# Tuning a minibinder against HI_1603

An exposed leucine sits among the many charged side chains on a helical face of HI_1603, a UPF0111 protein from Haemophilus influenzae. That face is the target for a 78-residue minibinder. Every structure and binding outcome here is computed, not measured.

Target sequence: MAMNNILGLFAHSPLKPLQKHSEKVTECSDLLIPFFQTTFSKNWEQAEEKRLEISQCEREADSLKREIRLKLPRGLFLPIDRTDLLELVTQQDKLANYAKDIAGRMIGRQFGIPEEMQEEFLHYVKRSLDAIHQAHRVIEEMDKLLETGFKGRELKLVNDMIQELDSIEDDTDQMQIKLRKMLYTIESRYNPIDVMFLYKIIEWVGVLADQAQRVGSRIELMLARS

Starting binder: SEVQFARRMLRRFRRRRRFRLRNMFGDDLYNLRFPELNGNDDDVNLSPDEIADLVAFLREQGFSEDEVANIIETLRAQ

Co-folded model of the target and the binder:
Amino acid sequence: MAMNNILGLFAHSPLKPLQKHSEKVTECSDLLIPFFQTTFSKNWEQAEEKRLEISQCEREADSLKREIRLKLPRGLFLPIDRTDLLELVTQQDKLANYAKDIAGRMIGRQFGIPEEMQEEFLHYVKRSLDAIHQAHRVIEEMDKLLETGFKGRELKLVNDMIQELDSIEDDTDQMQIKLRKMLYTIESRYNPIDVMFLYKIIEWVGVLADQAQRVGSRIELMLARS
Amino acid sequence: SEVQFARRMLRRFRRRRRFRLRNMFGDDLYNLRFPELNGNDDDVNLSPDEIADLVAFLREQGFSEDEVANIIETLRAQ
Repeated sequence: MAMNNILGLFAHSPLKPLQKHSEKVTECSDLLIPFFQTTFSKNWEQAEEKRLEISQCEREADSLKREIRLKLPRGLFLPIDRTDLLELVTQQDKLANYAKDIAGRMIGRQFGIPEEMQEEFLHYVKRSLDAIHQAHRVIEEMDKLLETGFKGRELKLVNDMIQELDSIEDDTDQMQIKLRKMLYTIESRYNPIDVMFLYKIIEWVGVLADQAQRVGSRIELMLARS
Repeated sequence: SEVQFARRMLRRFRRRRRFRLRNMFGDDLYNLRFPELNGNDDDVNLSPDEIADLVAFLREQGFSEDEVANIIETLRAQ
């Protein structure tokens, strides 16, 4: 990956470095789909390759976050509070960290999702990633908010996009409950430690949607103040 | 508006509380023990216990102490 000139990005738009970070976080999280698919086929060598891709992507996101924190100019970002931007970057970066942690914990255990649950589990992961994608779309749309002064049709559009995160979170809540019920019906066939691990994986995937909601809520608070 | 934001946080808190209890107890026990929690999420009448729980939730979401205080004051003014 070519090294970005973060100072040039700040000169273009105060939000551009944040948007680049969000894009990298999204790429990192999206790799969870092919990662879990390799675990379904029990191809642990390919699963480790995907884990390494996730880890590299998370390192790149972390590097962008650090450059933003070090090089955020005082004064030039007056329309947006410096503290709000720093907190938003911090919340976004956690998504990449969680994606890396999920993959690492899965590889460390090398225990696959039971076949009976794989279709529903993959739908749950995909819906959880929809929350991250929605948060990213909100961040991409914020440039238009700055141009319009946080008013009118654009403000309503962005607020509606943020509220869609509630629908996505409700969906992932229902999917998590369904997966836990499915696991309960089959758990006696597996080693109890593996069962505990499966309940944890289901929980950890749900944290992705919850964290995407926290990103959305941070933006919503910023908009409510303006 | 700050009012709309605060009310949305209250609705989200109430929804997350129900989800956590359903996860902890299962649907049958949850429905037996906590039927009152299935009420109107838009109701801004808050007991002291609910306020304490809402404060804890907002801290978990990453809001600062000043931000939490503002959200609570906004809801109390309703």

The leucine is the target's Leu221, and the binder's Phe5, Phe63 and Glu67 rest against it. The binder's first helix also presents arginines to the target's Asp166, Glu169, Asp173 and Glu220. Below, residues numbered up to 78 belong to the binder, and higher ones to the target. Each step modifies the baseline, the best design so far.

1. If you make R8H, predicted binding goes up. In helix 1, Arg8 forms salt bridges with Asp166 and Glu220. His8 hydrogen-bonds to both and adds packing against Asp166, while Arg12 trades its Glu169 salt bridge for hydrogen bonds to Gln213 and Ser217. The compact ring may suit this spot and let its neighbour settle differently. R8H enters the baseline.

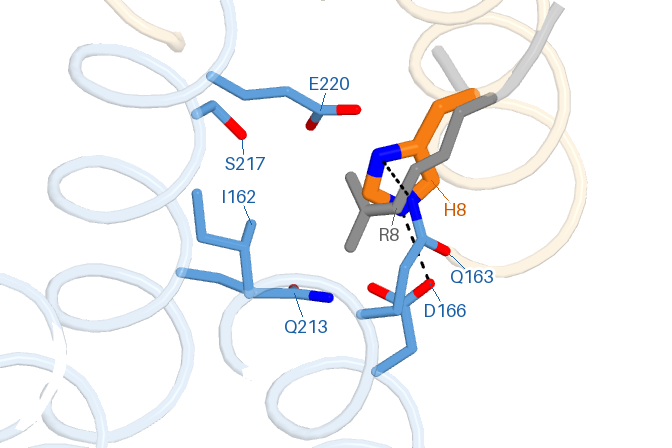
R8H, with the old side chain in gray, the new one in orange and target residues, including Asp166 and Glu220, in blue. The close-ups each come from a single predicted structure, whose polar contacts are dashed; the description keeps to bonds found in a majority of the models.

2. Given M9Q, R16K and Q61E, modelled binding rises slightly. Gln9 only grazes Ser217, where methionine packed, and Lys16 keeps arginine's salt bridges to Glu169, Asp173 and Asp210. In helix 3, Glu61 turns a marginal contact with Arg214 into a salt bridge. That pairing could help, but its effect is not isolated. All three substitutions carry forward.

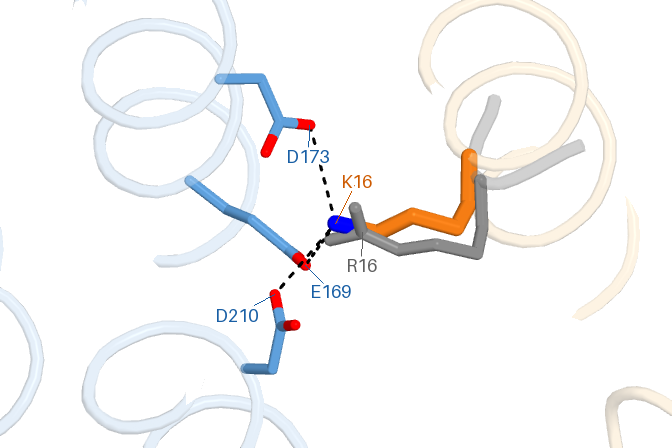
R16K with the target's Glu169, Asp173 and Asp210.

3. For predicted binding, N23L with F63Y is neutral. Leu23 lies against Arg180 as asparagine did, and the loop residue Tyr63 preserves the ring contact with Leu221. Both positions keep their partners, and the baseline stands.

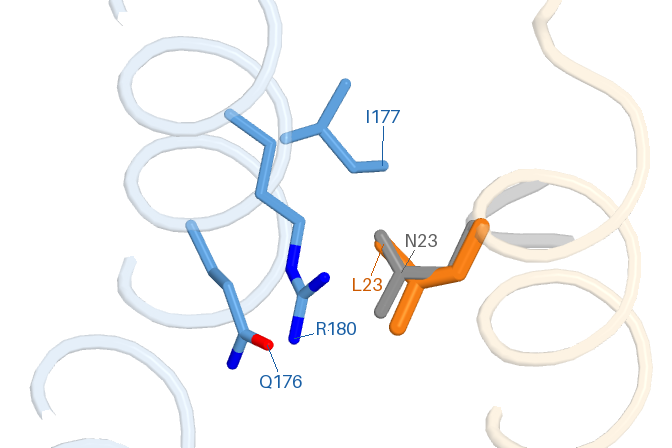
N23L with the target's Gln176, Ile177 and Arg180.

4. The variant with R15L and G62E is expected to bind about as tightly as the baseline. Leu15 gives up the salt bridge to Asp166. Glu62 replaces glycine's backbone hydrogen bond to Arg218 with a hydrogen bond to Gln91 and a salt bridge to Lys94, but sits near the like-charged Glu87. Gains and losses may cancel, and neither substitution is kept.

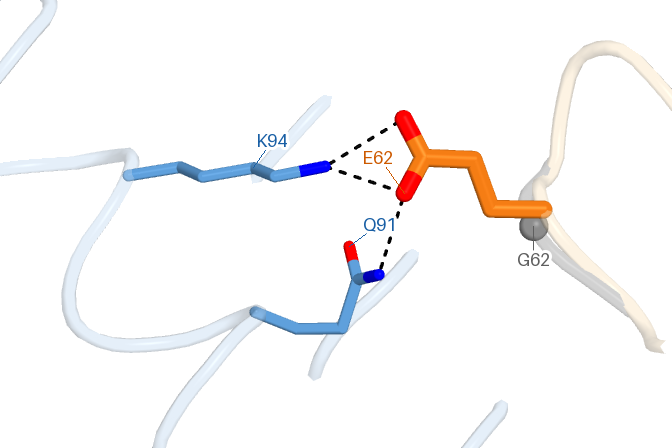
G62E with the target's Gln91 and Lys94.

5. The bottom line on R15H, N23W and F63M is essentially unchanged predicted binding. His15 exchanges the Asp166 salt bridge for hydrogen bonds to Glu169, Asp170 and Asp173. Trp23 spreads beyond Arg180 to residues including Tyr199, Ile202 and Glu203, while Met63 loses most of the contact with Leu221. The broader footprint brings no net gain in this combination, so the baseline stays.

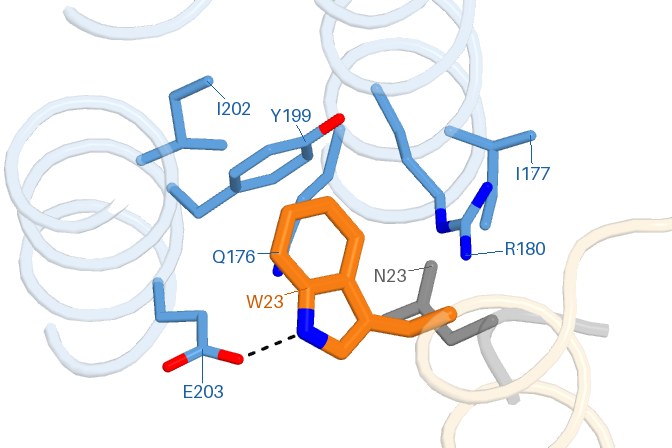
N23W with target residues including Arg180, Tyr199, Ile202 and Glu203.

6. If you make H8R and A69R, computed binding goes down slightly. Arg8 recovers its salt bridges to Asp166 and Glu220 but no longer rests on Gln163. Position 69, in helix 4, has no stable target contact either way. The result agrees with the preference for histidine in step 1, and the pair is dropped.

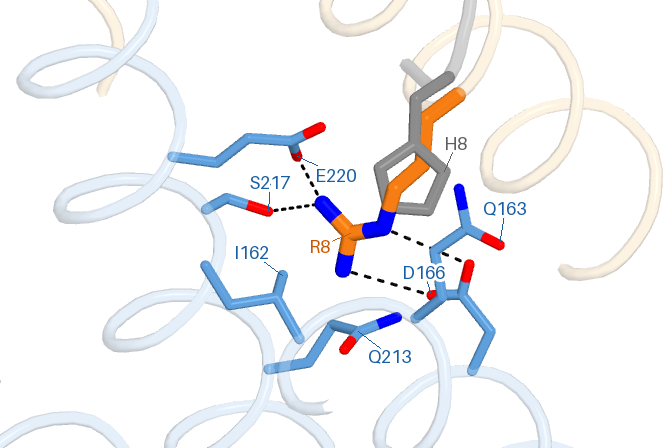
H8R with target residues including Gln163, Asp166 and Glu220.

7. Given F25Y and D43S, predicted binding stays level. Neither position 25 in helix 1 nor position 43 in a loop engages the target steadily, before or after, which probably explains the tolerance. Neither change is retained.

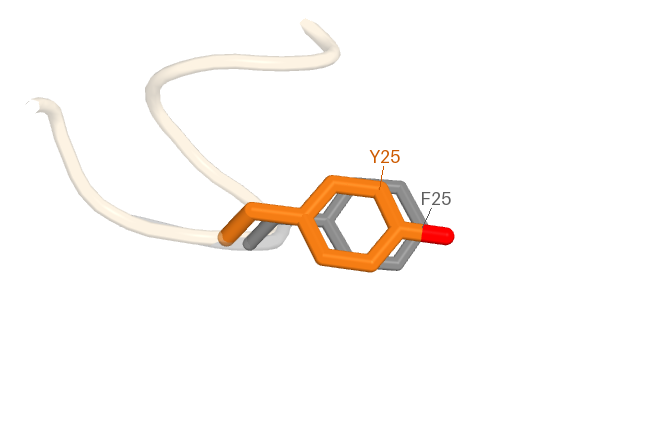
F25Y, with no target residue near enough to draw.

8. For modelled binding, N23I with D28E is slightly beneficial. Ile23 leans on Arg180 just as asparagine did, and position 28 in helix 2 remains without a steady partner. The contacts do not explain the gain, and the earlier leucine and tryptophan variants give no support to a simple preference for hydrophobic residues. Both substitutions join the baseline.

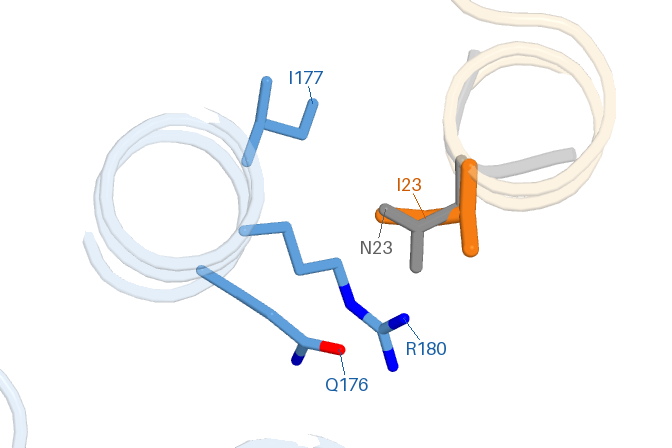
N23I with the target's Gln176, Ile177 and Arg180.

9. The variant with D53L and F63Y is predicted to bind about as well as the baseline. Position 53 in helix 3 makes no lasting target contact, and Tyr63 again takes phenylalanine's place against Leu221. The extra hydroxyl seems to offer little, and the baseline is unchanged.

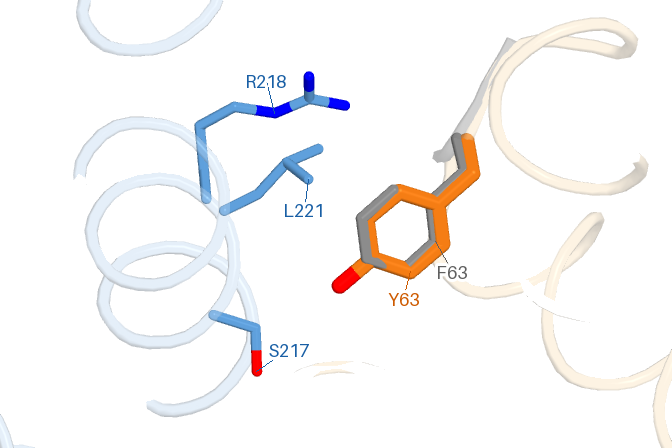
F63Y with the target's Ser217, Arg218 and Leu221.

10. The verdict on K16N is far poorer predicted binding. Lys16 forms salt bridges with Glu169, Asp173 and Asp210, whereas the shorter, neutral asparagine scarcely reaches Glu169. Arg12 picks up salt bridges to Asp166 and Glu169 without making up the loss. This acidic cluster appears to need a long, positive side chain at position 16, so lysine stays.

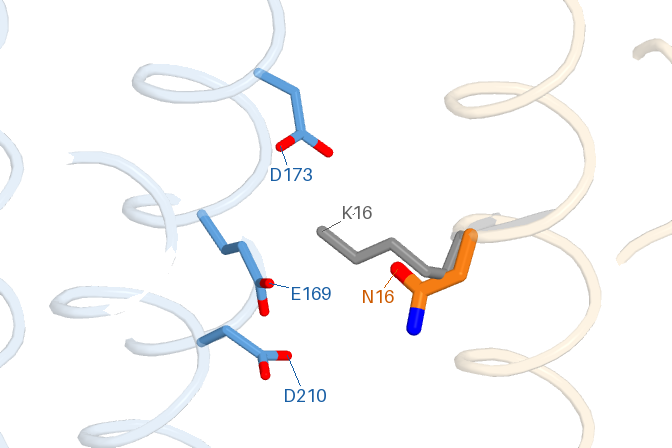
K16N with the target's Glu169, Asp173 and Asp210.

11. If you make R12Y, expected binding goes down. Tyrosine still lies against Gln213 but loses arginine's hydrogen bonds to Gln213 and Ser217. Elsewhere, the salt bridge from Glu61 to Arg214 disappears. A rigid ring probably cannot place hydrogen-bonding groups as flexible arginine does, and Arg12 remains.

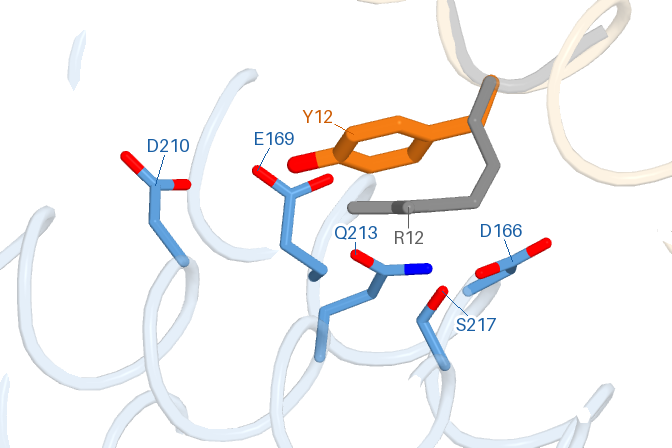
R12Y with target residues including Gln213 and Ser217.

12. Given E2M, R12Y and A69E, computed binding drops. Met2 extends its position's contact from Ala224 to Leu221 and Arg225, while Glu69 finds no regular partner. Tyr12 again lacks arginine's hydrogen bonds, the likely cause in light of step 11. The set is discarded.

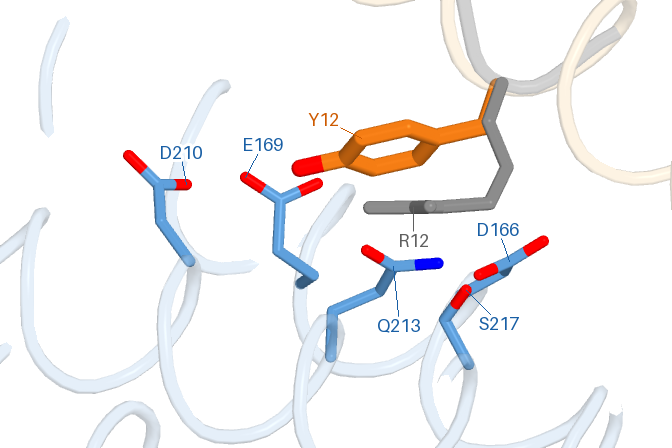
R12Y with target residues including Glu169, Gln213 and Ser217.

13. For predicted binding, R12Q with E67W is detrimental. Gln12 keeps a hydrogen bond to Gln213 but loses the one to Ser217. In helix 4, Trp67 rests on Leu221 and Arg225 and removes a like-charge pairing with Asp84, but forfeits the salt bridges to Arg218 and Arg225. Phe63 also comes off Leu221. Either substitution could be responsible, and neither is kept.

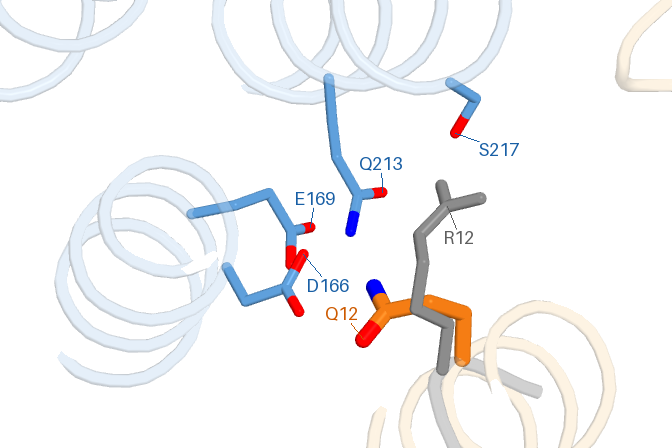
R12Q with the target's Asp166, Glu169, Gln213 and Ser217.

14. The variant with Q9T, R12M and K16T is predicted to bind far less tightly than the baseline. Its placement on the target is too uncertain to assign contacts. Gln9 was only marginally engaged, so losing Arg12's hydrogen-bonding group and Lys16's charge is the more plausible cause. The baseline holds.

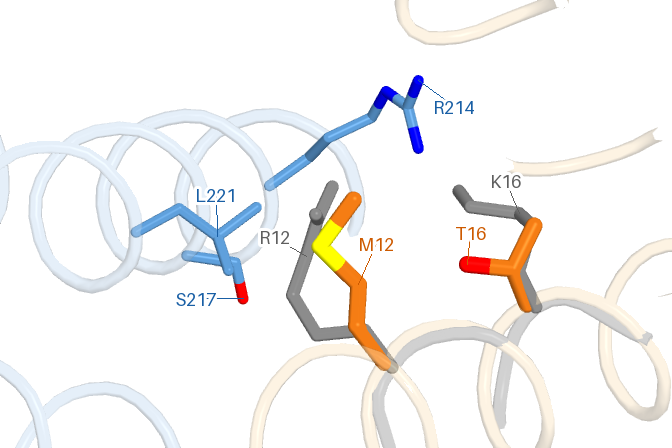
R12M and K16T, with the old binder laid onto the new pose, beside the target's Arg214, Ser217 and Leu221.

The best design overall comes from step 8. It carries R8H, M9Q, R16K, N23I, D28E and Q61E, has a confidently modelled interface and ranks far above the start in predicted binding.

Final binder: SEVQFARHQLRRFRRKRRFRLRIMFGDELYNLRFPELNGNDDDVNLSPDEIADLVAFLREEGFSEDEVANIIETLRAQ

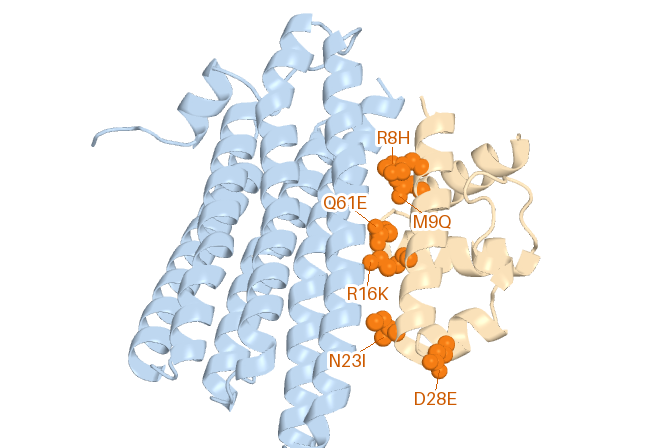
The final complex, with the target in pale blue, the binder in pale orange and side chains that differ from the start as orange spheres.

The predictions favor a first helix that matches the target's acidic and polar groups. Position 16 needs a long, positive side chain facing Glu169, Asp173 and Asp210. Position 12 does best with arginine, which reaches Gln213 and Ser217, while position 8 prefers histidine to arginine beside Asp166 and Glu220.

Around these, the best model places Phe5 and Phe63 on Leu221 and Phe19 on Ile177. It also pairs Asp27 with Lys181, Glu61 with Arg214, and Glu67 with Arg218 and Arg225, although no step isolates these contributions. Positions 15 and 23 appear more permissive. The changes to avoid are a short, neutral residue at 16 and the loss of hydrogen bonds at 12, and the variants with extra hydrophobic contact at 2 or 67 do not make up for the latter.